# Designing an antibody against a DUF4890 protein

The target is a DUF4890 domain-containing protein from Sphingobacteriaceae.

Target sequence, possibly a single domain: MKRSFFLAGLLFMLSITMVSAQQKKAVFLHKQETMDAIGLDPEQQTKITALTKKSFADINKIRKDTELSDSEKKSKISKVYKKRQQDYEATLTADQLKKYNELKEAAKNQ

Starting antibody Fv, with heavy (HC) and light (LC) chains each numbered sequentially: VH: QVQLQQPGAELVQPGTSVRLSCKASGYTFTDYDMHWVKQRPGQGLEWIGEIDPGDDDTNYNEKFKTKATLTVDKSSSTAYMQLSSLTSEDSAVYYCTRFEQDIGSYIYWGQGTLVTVSA VL: DIQMTQSPASLSASVGETVTITCRASGNILNKLAWYQQKQGKSPQLLVYNAKYLADGVPSRFSGSESGTQYSLKINSLQPEDFGSYYCQHTLLSPFTFGSGTKLELK

Co-folded model of the target and the binder:
């Protein structure tokens, strides 16, 4: 691709044509492509998968709770996602977290 | 690769019941909820309900609560929807689709089963 | 239950034009909003999830945006393959209601 690299200052990398179709794609740590890109080992992948399954179960319980108002459900679901994100990041090494944050920033900024 | 296989068509009589199947392959069946969607000819999409194949927990659109019954068979990785007391209003294409909880959407759909309720 | 009010119901446009389709949610859905394209005789295909992120393989001429409870799908520079029906859907709390649809036809 022809965009110069100076990221050393150069916005050459993923901001060019190779990501054109996926510019606004959210980065999900539990997707295999993200795990591969960050280099998670099998134990980390198992942990992330388990955290993800727990969050889906928790969200499903909240959605089905007839004692909660819609406002309470929305608040509790937001907290489940927040906690899951904290637990995801705690599973990563410093280098993996850096890669993960770079992927998220690239998807957010297009 | 994820696939959801549905029969192409069912011709049924009014007042009877039909059970539609959705055979899943290419993923762990119990990891994802299965959703069902109705589309009458030339009409929009209607959400019927969902089933968690891990514990059989269901949730229905109130409009369909007495019309549709969702079940699964884990040993064959197959989801089922039974439609009861069929009328001409039930003539439609019925899709199964896997819910992608992470993105709140449907990527994988069955090809749909056309149910025709004839007099 | 959250209702989705989709407009317009139909839209005629030429190749190369830019069009916008809207959905309004009757309450807060925390941007849990998907857009689907459906071509005649086919299953729906995901275009946009969480209001603004493109699904894999969807061309960048599609974009989603949100303002409060109003959500928009924009298609820049229409191509022949873009004609068909479009639906929004919310997916925060059940029932996961769809909008009524927009039929996009070649002028």
């Amino acid at each position: 691709m022809k965009r110069s690299f100076f990221l050393a200052g150069l916005l050459f990398m993923l901001s060019i044509t190779m990501v054109s179709a996926q510019q606004k794609k959210a980065v999900f740590l539990h997707k295999q492509e993200t795990m591969d890109a960050i280099g998670l080992d099998p134990e980390q992948q198992t942990k992330i998968t388990a955290l993800t399954k727990k969050s889906f179960a928790d969200i499903n319980k909240i959605r089905k709770d007839t004692e909660l108002s819609d406002s309470e459900k929305k608040s509790k679901i937001s907290k489940v996602y927040k906690k899951r994100q904290q637990d995801y990041e705690a599973t990563l090494t410093a280098d993996q977290l850096k890669k993960y944050n770079e992927l998220k920033e690239a998807a957010k900024n297009q | 690769q994820v696939q959801l296989q549905q029969p192409g068509a069912e011709l049924v009589q009014p007042g009877t019941s039909v059970r539609l199947s959705c055979k899943a392959s290419g993923y762990t069946f119990t990891d994802y909820d299965m959703h069902w969607v109705k589309q009458r000819p030339g009409q929009g999409l209607e959400w019927i309900g969902e089933i968690d194949p891990g514990d059989d927990d269901t949730n229905y659109n109130e409009k369909f609560k007495t019309k549709a019954t969702l079940t699964v068979d884990k040993s064959s990785s197959t989801a089922y929807m039974q439609l009861s007391s069929l009328t001409s209003e039930d003539s439609a294409v019925y899709y199964c689709t896997r819910f992608e909880q992470d993105i709140g959407s449907y990527i994988y759909w069955g090809q749909g089963t056309l149910v025709t309720v004839s007099a | 239950d959250i209702q989705m009010t989709q407009s317009p119901a139909s839209l005629s446009a030429s190749v190369g034009e830019t069009v916008t389709i809207t959905c309004r949610a009757s309450g807060n859905i925390l941007n849990k909003l998907a857009w689907y394209q459906q071509k005649q005789g086919k299953s729906p295909q995901l275009l946009v999830y969480n209001a603004k992120y493109l699904a894999d393989g969807v061309p960048s001429r599609f974009s989603g945006s949100e303002s409060g409870t109003q959500y928009s799908l924009k298609i820049n520079s229409l191509q022949p393959e873009d004609f068909g029906s479009y639906y929004c859907q919310h997916t925060l709390l059940s029932p996961f209601t769809f909008g009524s649809g927009t039929k996009l036809e070649l002028k």

All structures and outcomes here come from computation, and no affinity was measured.

## The CDR-H3 loop

Round 1 tried HC Gln101Pro, and predicted binding was essentially unchanged. Proline lay against target Phe56, as glutamine had. The antibody settled differently, however, losing the hydrogen bond from HC Asp102 to target His30 and the contact between HC Ile103 and target Phe28. The starting design stayed in place.

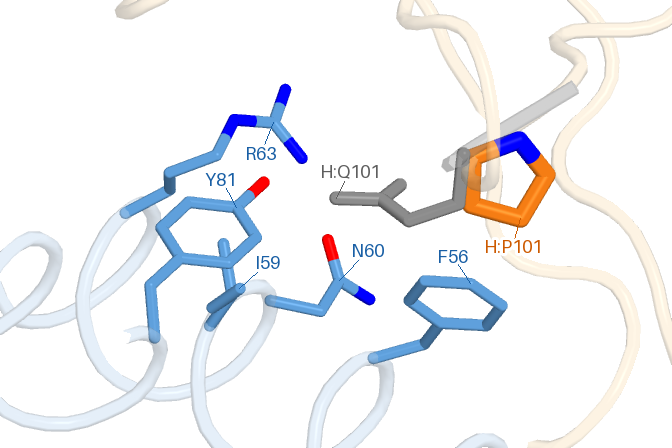
HC Gln101Pro near target Phe56 and Asn60, with the old side chain in gray, the new one in orange and target residues in blue. These views use one predicted model apiece and draw its polar contacts as dashes; the text counts only contacts that most of the models share.

Round 2 made HC Gln101Asp, which improved predicted binding. Aspartate kept the Phe56 contact while the antibody repositioned, and LC Lys32 gained a hydrogen bond to target Tyr81. The His30 bond and Ile103 contact disappeared again, along with a bond from LC Tyr49 to the backbone of target Ala26. A negative charge may suit this lysine-rich target, though the contacts alone do not explain the gain. This became the best design so far.

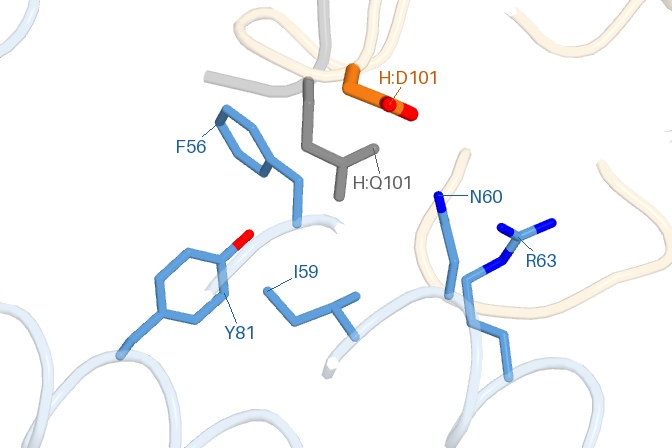
HC Gln101Asp with target Phe56, Asn60, Arg63 and Tyr81.

With HC Asp101Ala in round 3, predicted affinity was much lower. The complex could no longer be modelled reliably. Trimming the side chain to a methyl group removed both its charge and some of the bulk available to meet target Phe56, and either may have mattered. Asp101 stayed.

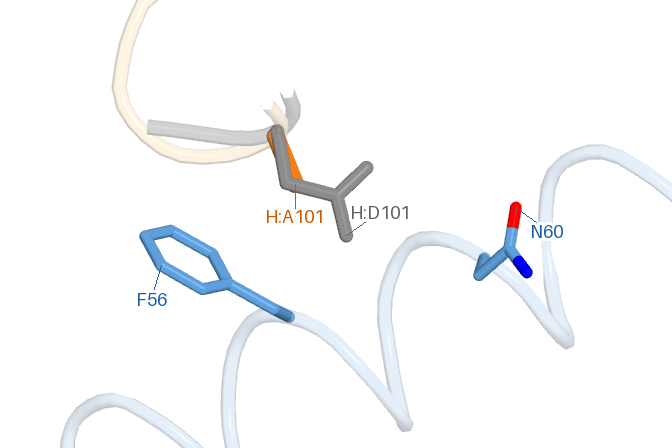
HC Asp101Ala beside target Phe56 and Asn60.

Round 4 moved next door to HC Asp102Trp, and predicted binding was reduced. Aspartate had touched target His30 and Phe56 and formed a salt bridge with target Lys31. Tryptophan is much larger and cannot supply that charge pairing, a plausible cost, although no dependable binding arrangement emerged to confirm it. The edit was dropped.

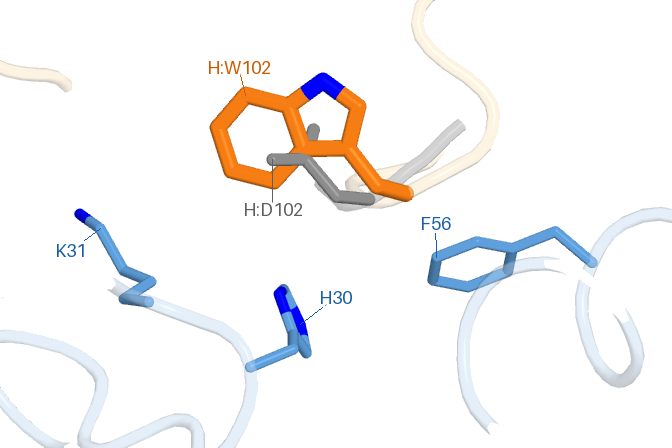
HC Asp102Trp among target His30, Lys31 and Phe56.

## The light chain along the target's loop

In round 5, LC Leu54Glu gave higher predicted affinity. This CDR-L2 position bonded to target Lys24 backbone to backbone both before and after. Farther away, HC Asp102 regained its His30 bond and HC Ile103 its Phe28 contact, while HC Asp52 lost a salt bridge to target Lys64. The benefit may therefore have been indirect. Glu54 was carried forward.

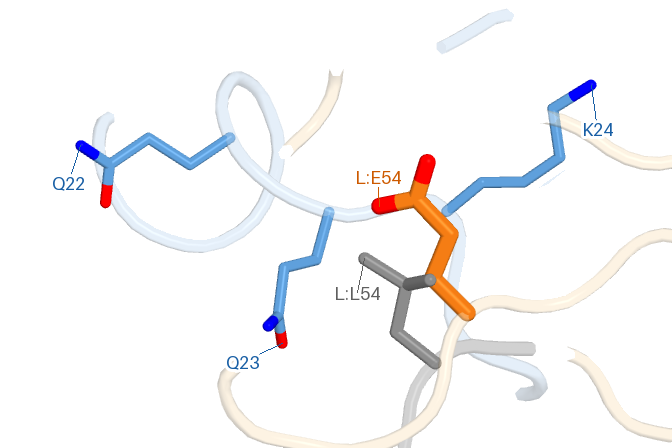
LC Leu54Glu alongside target Gln22, Gln23 and Lys24.

Round 6 paired LC Leu30Met with LC Tyr49Phe, and predicted binding improved. In CDR-L1, leucine had grazed target Ser78, and methionine lightly reached target Lys74 as well. At framework position 49, phenylalanine kept the ring against target Ala26 and Phe28, shedding a hydroxyl that was no longer bonding to the target. HC Asp101 also gained a hydrogen bond to target Asn60. Both edits were kept, with their separate contributions unknown.

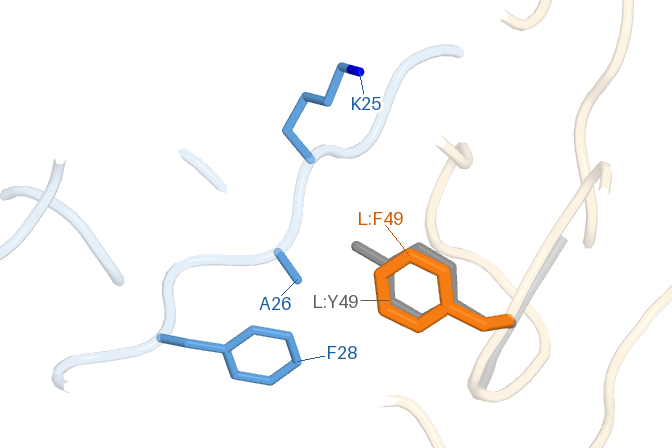
LC Tyr49Phe next to target Lys25, Ala26 and Phe28.

## CDR-L3 and the target's helices

Round 7 combined HC Asp33Ser, LC Leu92Arg and LC Phe96Ile, and predicted affinity fell sharply. Previously, Asp33 in CDR-H1 had formed a salt bridge with target Lys64, Leu92 had rested on target Lys74 and Ile77, and Phe96 had lain against target Arg63. The variant had no trustworthy modelled placement. Losing an acid, adding a positive charge near lysine and removing an aromatic ring could each have hurt. None was kept.

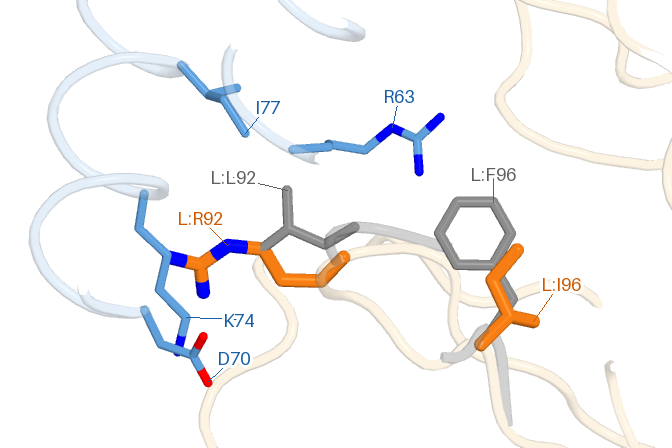
LC Leu92Arg and Phe96Ile, laid onto the earlier design's pose, with target Arg63, Lys74 and Ile77.

Round 8 tested LC Leu93Tyr alone, and predicted binding was reduced. Leucine had contacted target Asp70, Lys73 and Lys74. The larger ring kept Asp70 and Lys73 but exchanged Lys74 for Arg63, which also gained a salt bridge from HC Asp33. These changes offer no clear reason for the decline. Leucine remained.

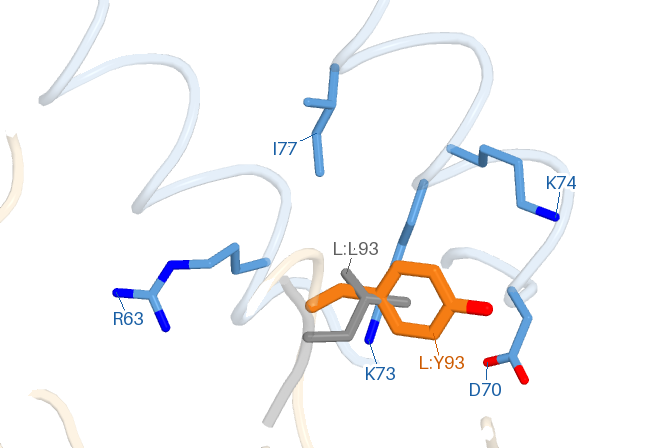
LC Leu93Tyr among target Arg63, Asp70, Lys73 and Lys74.

In round 9, LC Lys32Leu together with LC Leu93Tyr greatly reduced predicted binding. Lys32 in CDR-L1 had both leaned on target Tyr81 and hydrogen-bonded to it, whereas leucine made no lasting contact. Tyr93 retained Lys74 this time and bonded to Asp70, but HC Glu50 lost touch with target Lys64 and HC Asp101 lost its Asn60 bond. The steeper fall than with Tyr93 alone suggests that lysine's reach and polar tip mattered. The pair was discarded.

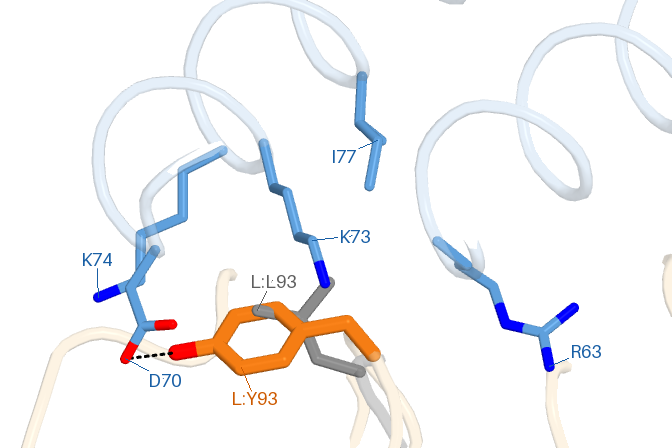
LC Leu93Tyr with target Asp70, Lys73, Lys74 and Ile77.

Round 10 coupled LC Leu93Tyr with LC Ser94Asn, and predicted affinity was higher than for the best design so far. Serine had only brushed target Arg63. Asparagine hydrogen-bonded to it, added a backbone-to-backbone bond and touched target Lys64. Tyr93 spanned Arg63, Asp70, Lys73 and Lys74, bonding to Asp70, while salt bridges formed from HC Asp33 to Arg63 and from HC Glu50 to Lys64.

Since Tyr93 alone had reduced predicted binding, Asn94 made the difference in this pairing, perhaps by securing the loop against Arg63. Whether it would help without the tyrosine was not tested. Both were carried forward.

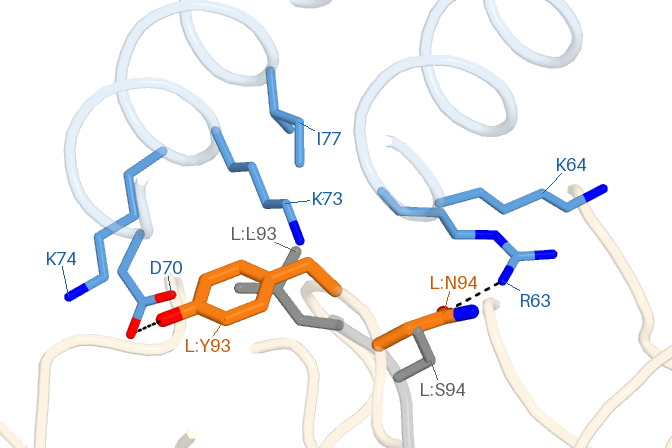
LC Leu93Tyr and Ser94Asn beside target Arg63, Lys64, Asp70 and Lys74.

## The CDR-H2 and CDR-L2 flanks

Round 11 introduced HC Asp57Tyr and LC Lys52Glu, which lowered predicted affinity. Both original residues had been marginal contacts. Tyr57 now lay against target Lys64, and Glu52 formed a salt bridge with target Lys24. These apparent gains do not explain the result, though removing an acid near Lys64 might have contributed. Neither edit was retained.

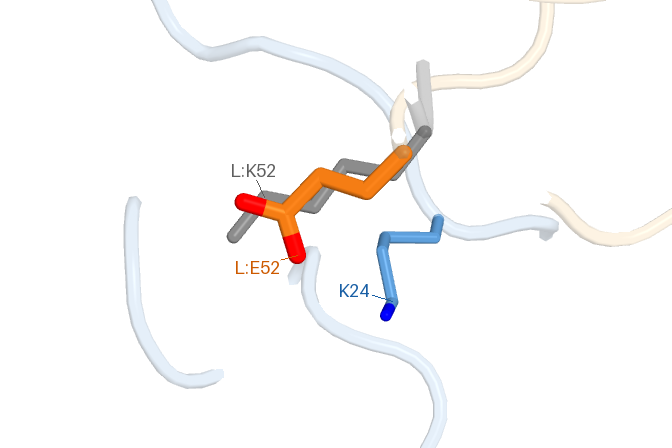
LC Lys52Glu facing target Lys24.

## CDR-H3 and its surroundings

For HC Asp101Leu with LC Ala55Gly in round 12, predicted binding was strongly reduced. Leucine touched target Phe56 and Asn60 but could not reproduce aspartate's hydrogen bond, and HC Asp33 bonded to Asn60 instead. Gly55 lost alanine's faint contact with target Lys25. The links from HC Glu50 to Lys64, HC Asp102 to His30 and HC Ile103 to Phe28 also went, suggesting a broad disturbance. Both edits were dropped.

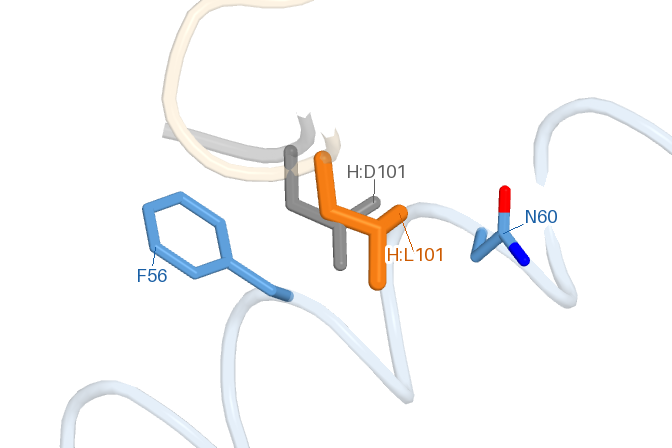
HC Asp101Leu against target Phe56 and Asn60.

Round 13 brought HC Asp52Leu and HC Asp101Val, with much lower predicted affinity. Position 52 still only skimmed target Lys64. Valine contacted target Phe56 and Ile59, giving up the Asn60 bond. Salt bridges were reshuffled: HC Asp31 gained target Lys53 and HC Asp57 gained Lys64, while HC Glu50 lost Lys64 and HC Asp102 lost Lys31. Nonpolar contact apparently did not compensate for the missing acids, and the pair was set aside.

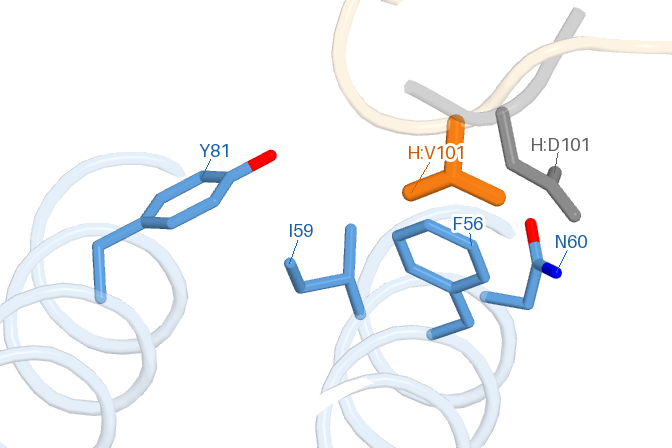
HC Asp101Val near target Phe56, Ile59 and Asn60.

In round 14, HC Asp101Ser plus LC Tyr53Asp caused a large drop in predicted binding. Serine scarcely reached target Phe56 and lost the Asn60 bond. Tyr53 had covered target Lys24, Lys25 and Ala26, whereas aspartate met only Phe28. HC Asp102 also lost its bonds to His30 and Lys31. Neither edit was kept. Blame cannot be divided, but every variant that replaced Asp101 fared far worse in the predictions.

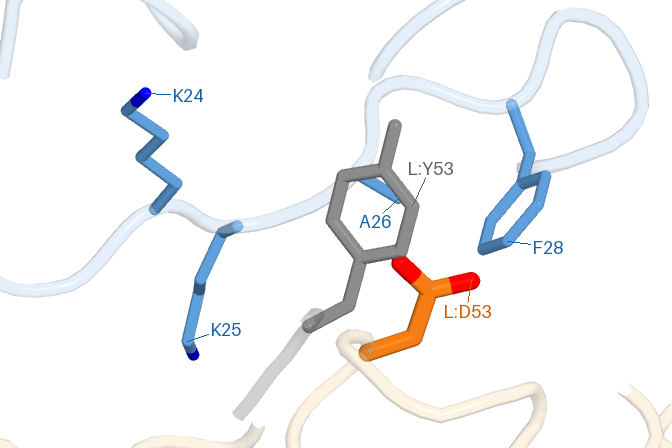
LC Tyr53Asp with target Lys24, Lys25, Ala26 and Phe28.

Round 15 tried HC Asp102Tyr, and predicted affinity was far lower. The ring kept contact with target Phe56 but gave up the His30 hydrogen bond and Lys31 salt bridge. Its neighbours, HC Asp101 and Ile103, lost their holds on Asn60 and Phe28. Together with the tryptophan result, this suggests that a compact acid suits the site better than an aromatic ring. Asp102 stayed.

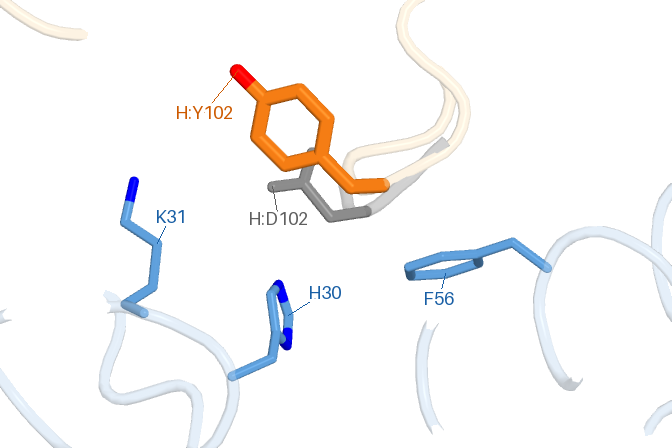
HC Asp102Tyr beside target His30, Lys31 and Phe56.

## The light-chain loops and nearby contacts

LC Met30Lys, in round 16, reduced predicted binding. Methionine had by now settled against target Ser78, while lysine found no consistent partner. A positive charge may be unwelcome so near target Lys74. Methionine was retained.

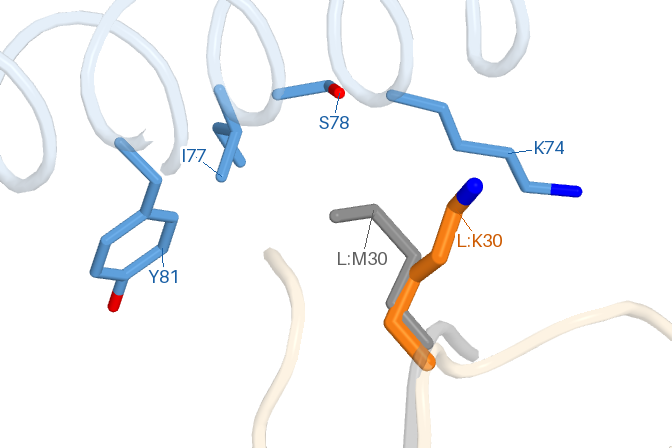
LC Met30Lys near target Lys74, Ile77 and Ser78.

Round 17 combined LC Glu54Asn and LC Tyr93His, and predicted affinity was lower. Glu54 had come to touch and hydrogen-bond with target Gln23, but the shorter asparagine kept only the backbone bond to Lys24. Histidine lost tyrosine's Asp70 bond and Lys74 contact, and LC Asn28 lost its backbone hydrogen bond to Lys74. Shorter reach at either site could explain the decline. Both edits were discarded.

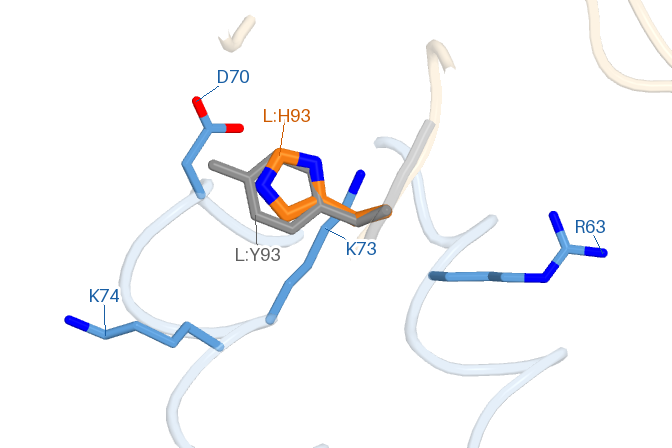
LC Tyr93His among target Arg63, Asp70, Lys73 and Lys74.

Round 18 made HC Phe99Lys, LC Tyr53Asp and LC Glu54Tyr, and predicted binding improved. Phe99 in CDR-H3 had only grazed target Asn60 and Arg63. Lysine hydrogen-bonded to Asn60 and lay along Arg63, despite their like charges. Asp53 kept only the Ala26 contact, and Tyr54 rested against Gln23 without the earlier hydrogen bonds.

The framework gained contacts, with LC Val58 and Ser60 bonding backbone to backbone with target Gln23 and Ala21, respectively. The CDR-L2 edits may have let this end of the target lie along the framework, but no edit was tested alone. All three were kept.

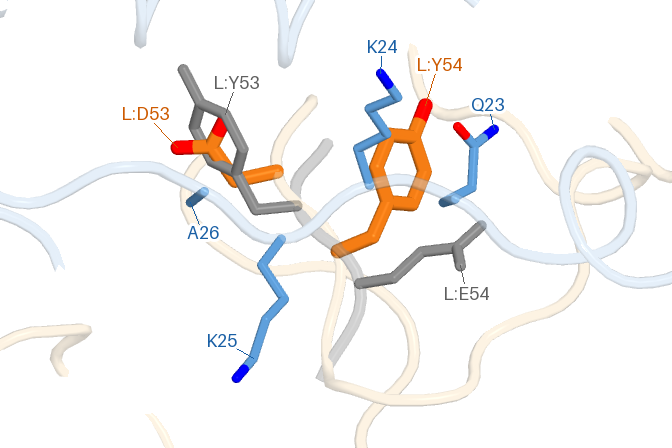
LC Tyr53Asp and Glu54Tyr alongside target Gln23, Lys24, Lys25 and Ala26.

## The whole interface

The round 18 design was the best overall, with a confidently modelled interface and much higher predicted affinity than the start. It carried HC Phe99Lys and Gln101Asp, plus LC Leu30Met, Tyr49Phe, Tyr53Asp, Leu54Tyr, Leu93Tyr and Ser94Asn.

Final sequences: VH: QVQLQQPGAELVQPGTSVRLSCKASGYTFTDYDMHWVKQRPGQGLEWIGEIDPGDDDTNYNEKFKTKATLTVDKSSSTAYMQLSSLTSEDSAVYYCTRKEDDIGSYIYWGQGTLVTVSA VL: DIQMTQSPASLSASVGETVTITCRASGNIMNKLAWYQQKQGKSPQLLVFNAKDYADGVPSRFSGSESGTQYSLKINSLQPEDFGSYYCQHTLYNPFTFGSGTKLELK

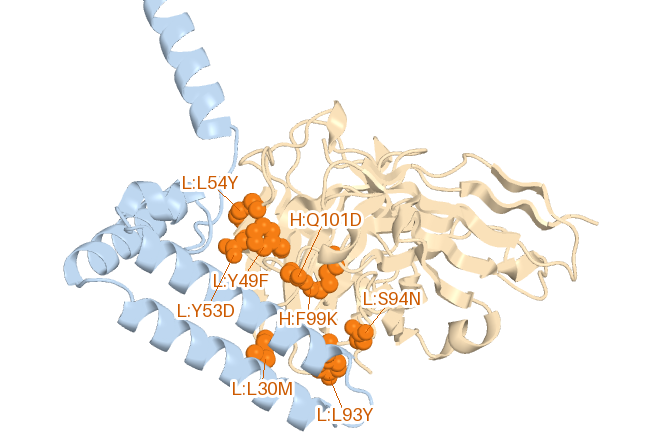
The final complex, with the target in pale blue, the antibody in pale orange and side chains that differ from the start as orange spheres.

## What this target wants

Most clearly, the predictions favor small acids in CDR-H3: HC Asp101 at target Phe56 and Asn60, and HC Asp102 at target His30 and Lys31. Around target Arg63 and Lys64, they favor the acids HC Asp33 and Glu50, with LC Asn94 as a hydrogen-bonding partner and LC Tyr93 accompanying it. Along the neighbouring helical surface, they favor a long polar side chain at LC 32 for target Tyr81 and an uncharged one at LC 30 near Ser78.

Support is less direct for nonpolar contacts from LC Phe49 and HC Ile103 to target Phe28, LC Leu92 to Ile77 and LC Phe96 to Arg63. The same goes for HC Lys99 at Asn60 and the light chain's backbone bonds to target Ala21 and Gln23.

The predictions argue against neutral replacements for HC Asp101, aromatic rings at HC 102, lysine at LC 30, leucine at LC 32 and LC Tyr93 on its own. They also caution against judging an edit by one new contact, since several variants gained a salt bridge while their predicted affinity fell.